Student: The target is invasion associated locus B, a bacterial protein. Its site consists mostly of strands, with a few loops.

Target sequence: MSESLMRTRLLTLAAAIAIATMTAAQAQKPAVQQPATSAATLPNGASSVNETFGDWTVDCRIIERRKQCLLSQAQGNKETGRRVYAIELNPPAGGKTEGTILMPFGLNLDAGAVLKLDDKDLGKGLRFSTCVPQGCLLPVSFPAAATDAMRKGKKLVVASLNLSNGEAVTFNVSLNGFGPALARTGELAK

Starting nanobody: EVQLVESGGGVVQPGRSLRLSCAASGFTFSNKGMHWVRQAPGKGLEWIGNIEFAGQGDYNPSLKSLVTISRDDSTNTLYLQMNSLRAEDTAIYYCARDFSFFHPGAYWGKGTLVTVSS

Computed backbone of the complex, before any changes:
């Protein structure tokens, strides 16, 4: 994964004329000549794209001449103001669509989670990788057959177990708009 | 196009309060968590806090008693209230939005300068 958060320092070589800047030591950004690779672009020369398809959002940006795109959905708890779950998917590549589901704390992580597409099991189950301040991360990798089925489905259920009482905890991920959003994400990422 | 525009900075005397605004456009603001970050002259970036889309937020512990972050989803505006300002609060103040779980603070405004001096 690219770690290129924009270097926050901007450099300027002040041109002559009227602009004497009295600046506290601004670091000048290195003038790096890029090799003969073309810069990544988005439609109409935009630096970012944010589009909504049903319950899914497609988000792309250009940063340091690189393009990043993301397909996502989130659901929150009004009382706490925190996300109940979120799912982020990378653009399709190599016959797969990979990403991560953010799950709330308090789950039996050792038991993992299972996915169901419209009441049918989708694969063997998933293992949590780690937890971050926002929740616990569940990596996913969908082969093309799975995303093809999801394009036709209504919901993807993520089922896990509550740690303290062992009861099932389920989250319904809407697939409304998933097909067009996935296609658009793939198109923008090219 | 995602745009974030901070305003409300300026020169303020020590001990006073100031509220900064961040106008957001080009995305569905009501579904996104937001941050405030500042950079004092000659220093690195300092995270002030965040606010999730439904209103819950977390703060830098060293600033928690001095700042409040709020949002108004009807006007797509993020706010930073700062109280009991001191000279060390002089900085450029930025609002920011994440891109992904793994790329926090990916979209930034241009910043607004706050100078605390007598």
């Amino acid at each position: 994964m690219s770690e290129s958060l924009m270097r926050t320092r901007l450099l300027t070589l002040a041109a002559a004329i009227a602009i004497a800047t009295m600046t506290a030591a601004q670091a000048q950004k290195p003038a790096v000549q890029q090799p003969a690779t073309s810069a990544a672009t988005l439609p109409n020369g935009a630096s970012s794209v944010n589009e909504t398809f049903g319950d899914w959002t497609v988000d792309c940006r250009i940063i340091e001449r690189r393009k990043q795109c993301l397909l996502s959905q989130a659901q929150g708890n009004k009382e706490t103001g925190r996300r109940v779950y979120a799912i982020e998917l990378n653009p399709p590549a190599g016959g797969k669509t990979e990403g991560t589901i953010l799950m709330p704390f308090g789950l039996n992580l050792d038991a993992g989670a299972v996915l169901k597409l419209d009441d049918k099991d989708l694969g063997k189950g998933l293992r949590f990788s780690t937890c971050v301040p926002q929740g616990c991360l569940l990596p996913v990798s969908f082969p093309a057959a799975a995303t093809d089925a999801m394009r036709k489905g209504k919901k993807l259920v993520v089922a896990s177990l509550n740690l303290s009482n062992g009861e099932a905890v389920t989250f319904n991920v809407s697939l409304n708009g998933f097909g067009p959003a996935l296609a658009r994400t793939g198109e923008l990422a090219k | 196009e995602v745009q974030l525009v901070e305003s409300g900075g300026g020169v303020v005397q020590p001990g006073r309060s100031l509220r900064l605004s961040c106008a957001a456009s080009g995305f569905t603001f009501s579904n996104k968590g937001m941050h405030w970050v500042r950079q004092a002259p000659g220093k690195g970036l300092e995270w002030i806090g965040n606010i999730e889309f439904a209103g819950q937020g977390d703060y830098n512990p060293s600033l928690k008693s001095l700042v409040t972050i709020s949002r108004d989803d009807s006007t797509n505006t993020l706010y930073l209230q700062m109280n009991s300002l001191r000279a060390e609060d002089t900085a450029i103040y930025y609002c920011a939005r994440d891109f992904s779980f793994f790329h926090p603070g990916a979209y930034w405004g241009k910043g607004t300068l706050v100078t605390v001096s007598s």

Tutor: All the structures and binding outcomes here come from prediction rather than measurement. Numbering is sequential along each chain, not by an antibody scheme. Each candidate is compared with the baseline, the best design so far.

Student: What happens with F to H at position 99 and S to A at position 100, in the binder's CDR3?

Tutor: The candidate ranks worse. F99 lies across target residues 59 to 61 and 68 to 70, while S100 only grazes target L70 and E88. Histidine may cover that patch less well, but the new complex is too uncertain to blame either substitution.

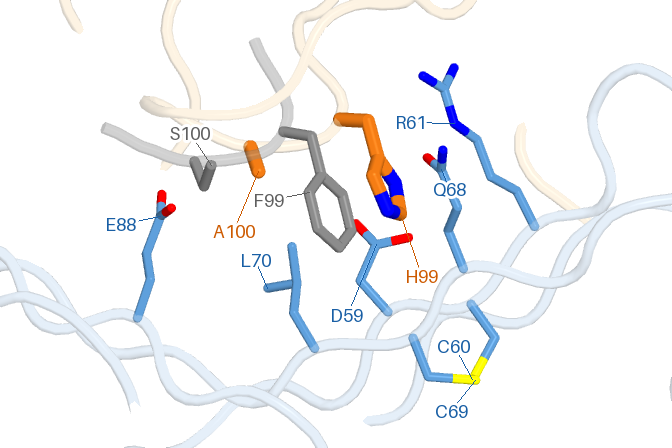
F to H at position 99 and S to A at position 100 near target L70, with old side chains gray, new ones orange and target residues blue. Only one of the repeated predictions is pictured each time, with dashes for its possible hydrogen bonds; some don't hold up in repeat predictions, and the text doesn't count them.

Student: And H to Y at position 103, in the same loop?

Tutor: Predicted affinity is about the same. Tyrosine keeps the hydrogen bond to target Q68 and adds packing there, but the binder shifts, gaining some contacts and losing others. H103 stays.

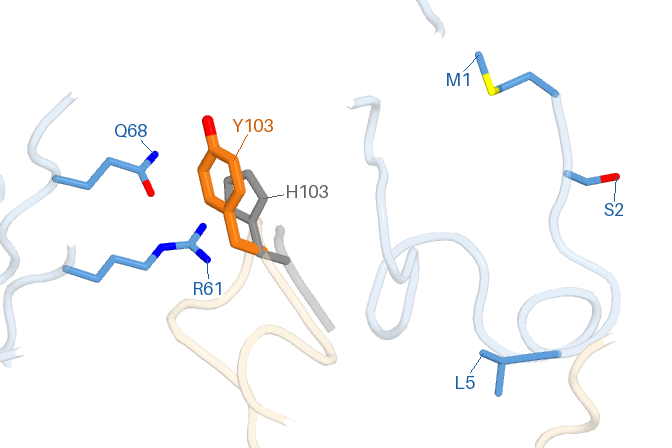
H to Y at position 103, with target R61 and Q68.

Student: What about F to Y at position 99 with S to R at position 100?

Tutor: This ranks level with the baseline, so neither is kept. Y99 covers much of the same patch and hydrogen-bonds to the backbone of target D59, Q68 and C69. R100 rests on target L70 and bonds to N90. The extra hydrogen bonds bring no evident net benefit.

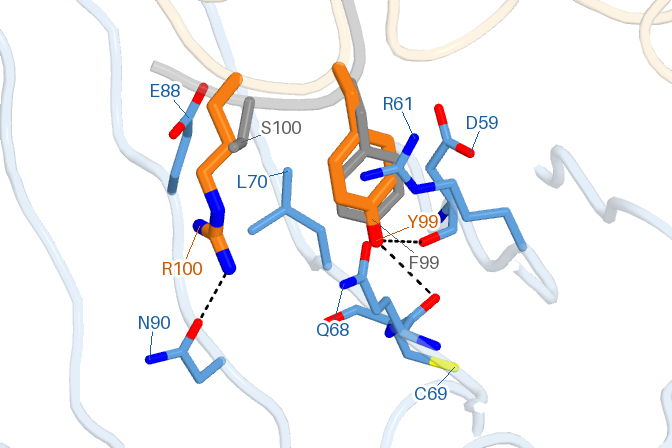
F to Y at position 99 and S to R at position 100, with target D59, L70 and N90.

Student: D to W at position 58, in CDR2, with S to H at position 100?

Tutor: The pair is expected to hurt. It removes the salt bridge from D58 to target R82 and enlarges a small CDR3 residue. Either could matter, and the binder cannot be placed reliably.

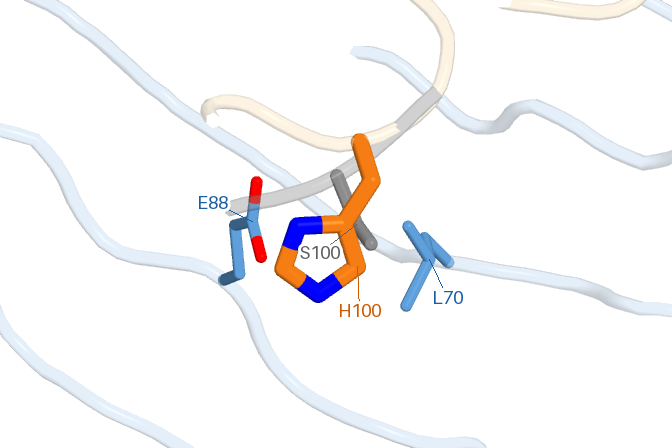
S to H at position 100, with target L70 and E88.

Student: How does G to L at position 55, in CDR2, fare?

Tutor: Its rank is essentially unchanged, so glycine stays. Glycine skims target G81, and leucine merely brushes target T80, apparently finding nowhere to bury itself. Binder A54 also loses its packing against G81.

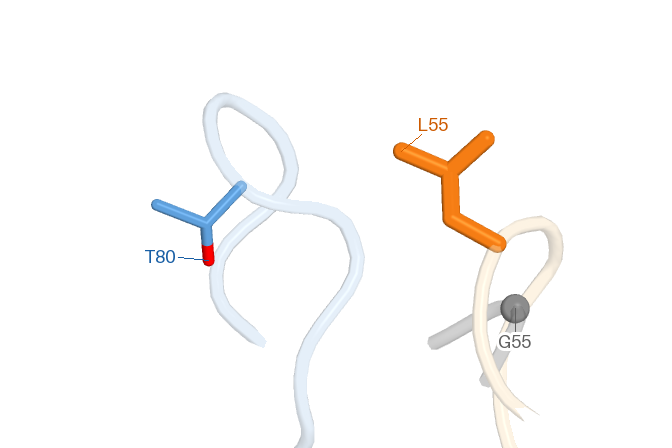
G to L at position 55 near target T80, with the old binder laid onto the new pose.

Student: In CDR3, A to Y at position 106 and Y to R at position 107?

Tutor: Predicted affinity holds about steady, and neither carries forward. Position 106 leans on target R61 with either residue. Position 107 trades a hydrogen bond to target D59 and packing against R61 for a bond to target S47, so gains and losses may cancel.

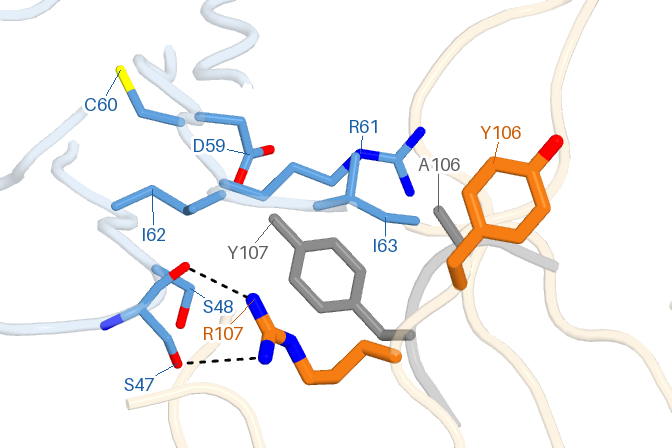
A to Y at position 106 and Y to R at position 107, with target S47, D59 and R61.

Student: What does S to N at position 100 do alone?

Tutor: It ranks worse. Serine's marginal contacts do not explain this, and the new binding arrangement is uncertain. Size alone seems an unlikely reason, since arginine is tolerated here alongside Y99.

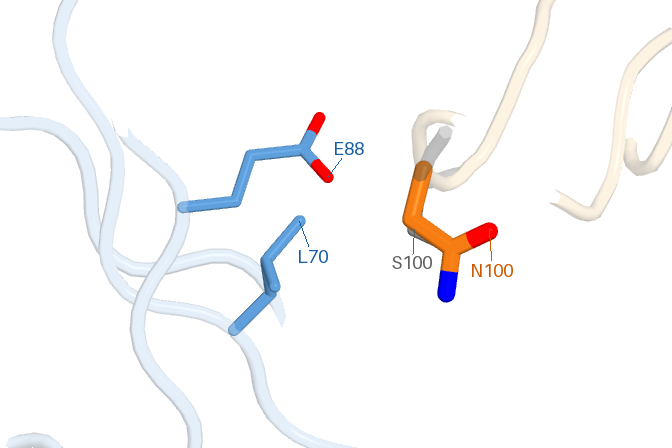
S to N at position 100, with target L70 and E88.

Student: And F to K at position 101 with P to I at position 104?

Tutor: Predicted affinity is lower. F101 nestles against target A86, E88, T100 and L102, while P104 has no consistent partner. Lysine may suit that partly hydrophobic surface poorly, or losing proline may loosen CDR3. There is no dependable structure to settle it.

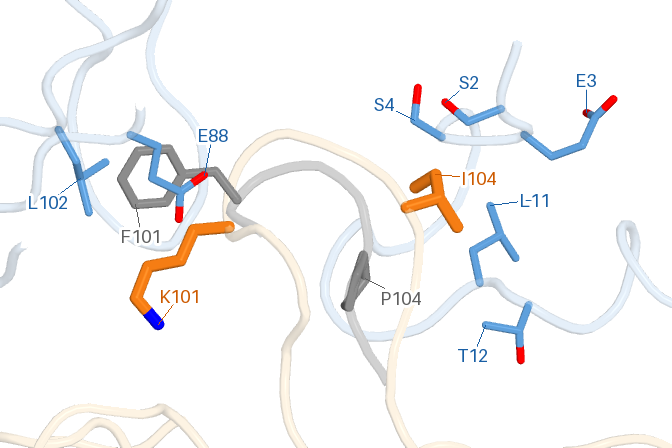
F to K at position 101 and P to I at position 104, with target E88 and L102.

Student: What about N to R at position 31, in CDR1?

Tutor: It ranks far better and becomes the baseline. Asparagine hardly reaches target R83, whereas arginine hydrogen-bonds to target T57 and the backbone of G54. The binder shifts, and its T28 gains bonds to target N50 and T52. Arginine's length and multiple donors plausibly help secure CDR1 here.

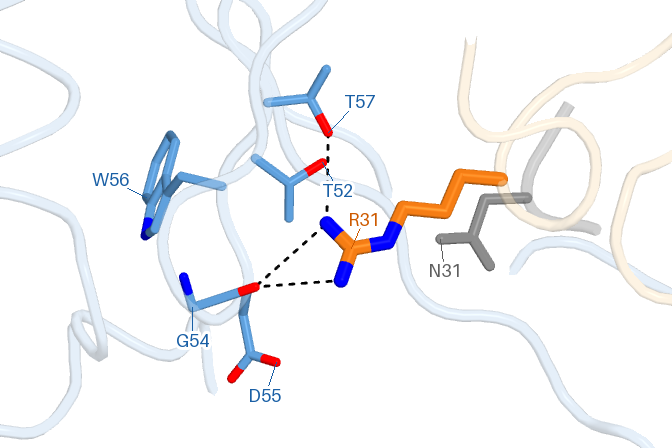
N to R at position 31, with target G54 and T57.

Student: With R31 in place, how about F to P at position 53, in CDR2?

Tutor: That is expected to hurt. The phenyl ring lies against target A74, Q75, G76 and R83, while proline makes no lasting contact. Lost packing is the likely cost, though proline may also distort the loop.

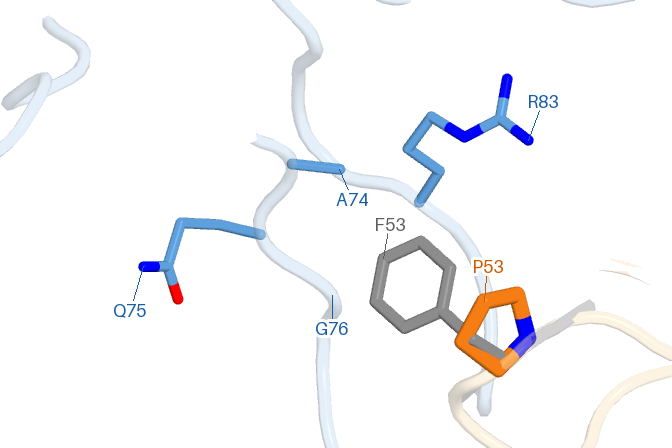
F to P at position 53, with target A74, Q75, G76 and R83.

Student: G to A at position 55 together with F to Y at position 102?

Tutor: The candidate ranks worse. A55 gains a backbone bond to target G81 and packing against R82 and R83. Y102 keeps phenylalanine's contacts with target T100 and L137 and adds a hydrogen bond to T100. But binder E1, T28 and Q56 lose contacts as the pose moves, which may outweigh those gains.

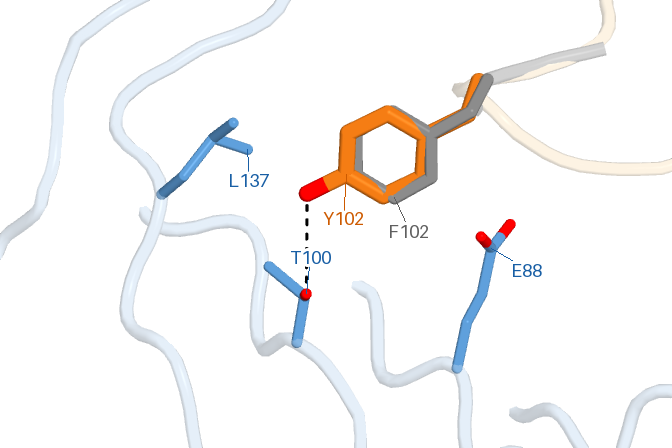
F to Y at position 102, with target T100 and L137.

Student: What of Q to G at position 56, in CDR2, and G to F at position 105, in CDR3?

Tutor: Predicted affinity is higher, and both join the baseline. G56 keeps the backbone bond to target G81 but gives up glutamine's packing against G81 and R82. Position 105 has no stable target contact before or after. The pose shifts, but the contacts leave the gain unexplained.

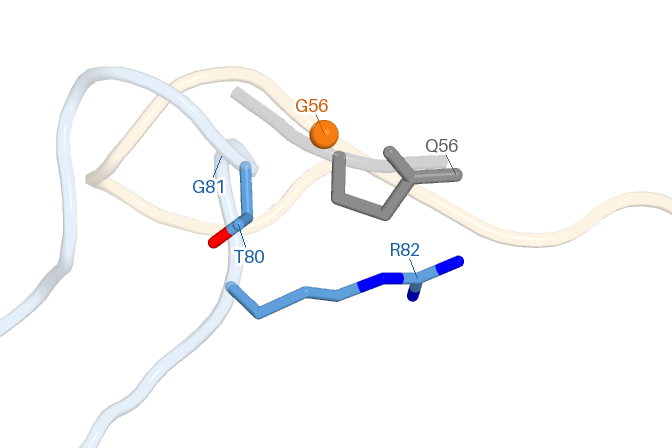
Q to G at position 56, with target T80, G81 and R82.

Student: And K to Y at position 32, in CDR1, with G to K at position 57, in CDR2?

Tutor: Together they are expected to help, and both carry forward. Position 32 swaps a salt bridge with target D59 for a hydrogen bond to N50 and packing against T57, a combination that suits tyrosine's hydroxyl and ring. K57 bonds through its backbone to target R82, which glycine only grazes. Binder R31 gains a bond to the backbone of target W56, although binder E1 and H103 lose contacts. Neither substitution can be credited alone.

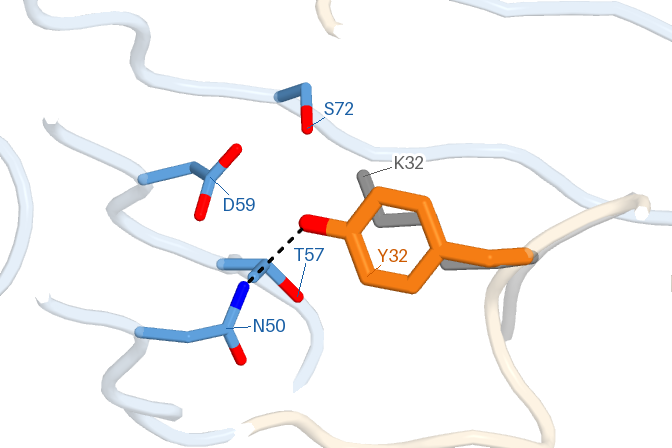
K to Y at position 32, with target N50, T57 and D59.

Student: How about R to K at position 31 and A to G at position 54?

Tutor: This ranks worse. Lysine keeps the charge but loses arginine's hydrogen bonds to target G54, W56 and T57 and its packing against T52 and D55. In CDR2, glycine gives up alanine's fit against target G76 and G81. Either loss could contribute.

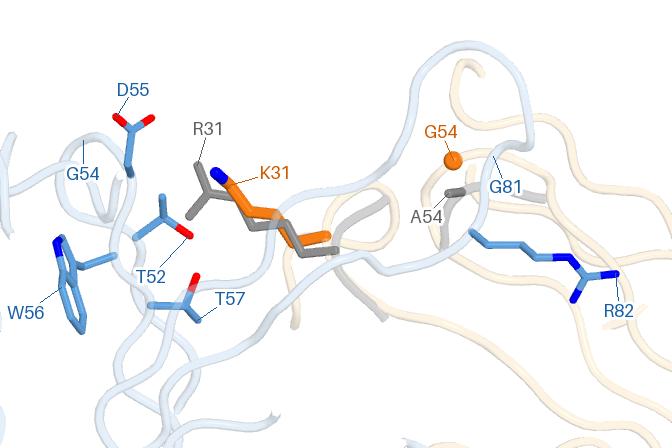
R to K at position 31 and A to G at position 54, with target G54, T57 and G81.

Student: And F to D at position 53 with F to H at position 101?

Tutor: Predicted affinity is far lower. D53 exchanges broad ring packing for a salt bridge with target R83. H101 also bonds to R83 and still meets target A86, but loses E88, T100 and L102. The new polar contacts seem a poor replacement for two well-packed phenyl rings.

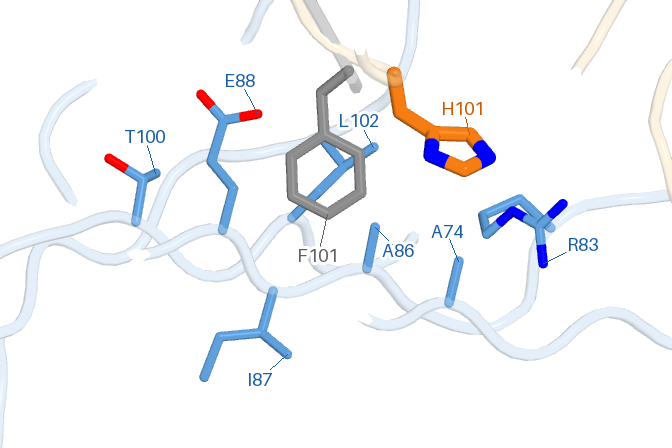
F to H at position 101, with target R83, A86, E88 and L102.

Student: Which design ranks best overall?

Tutor: The one carrying R31, Y32, G56, K57 and F105. It ranks far better than the start, and its interface is predicted with confidence.

Its sequence: EVQLVESGGGVVQPGRSLRLSCAASGFTFSRYGMHWVRQAPGKGLEWIGNIEFAGGKDYNPSLKSLVTISRDDSTNTLYLQMNSLRAEDTAIYYCARDFSFFHPFAYWGKGTLVTVSS

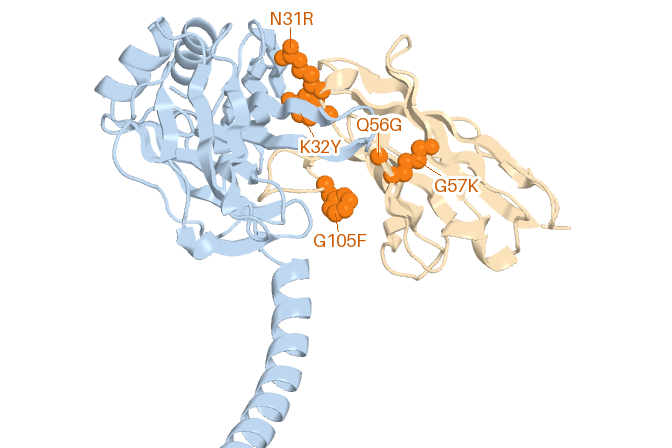
The whole final complex, with the target pale blue, the binder pale orange and side chains that differ from the start as orange spheres.

Student: So what does this target want from a binder?

Tutor: In CDR1, the predictions favor arginine at 31, bonding to target T57 and the nearby backbone. They also favor Y32 with K57, and G56 with F105, though the evidence covers only the pairs.

Aromatic rings supply much of the modelled packing: F53 against target residues 74 to 76, F99 around target L70, and F101 near target A86 and L102. Binder E52, D58 and R97 form salt bridges with target R83, R82 and D59, respectively.

The predictions argue against replacing those rings with charged residues, histidine or proline, though mostly from paired substitutions, and against asparagine at 100. Avoid judging a substitution by its new hydrogen bonds alone, because the binder can shift and lose contacts elsewhere.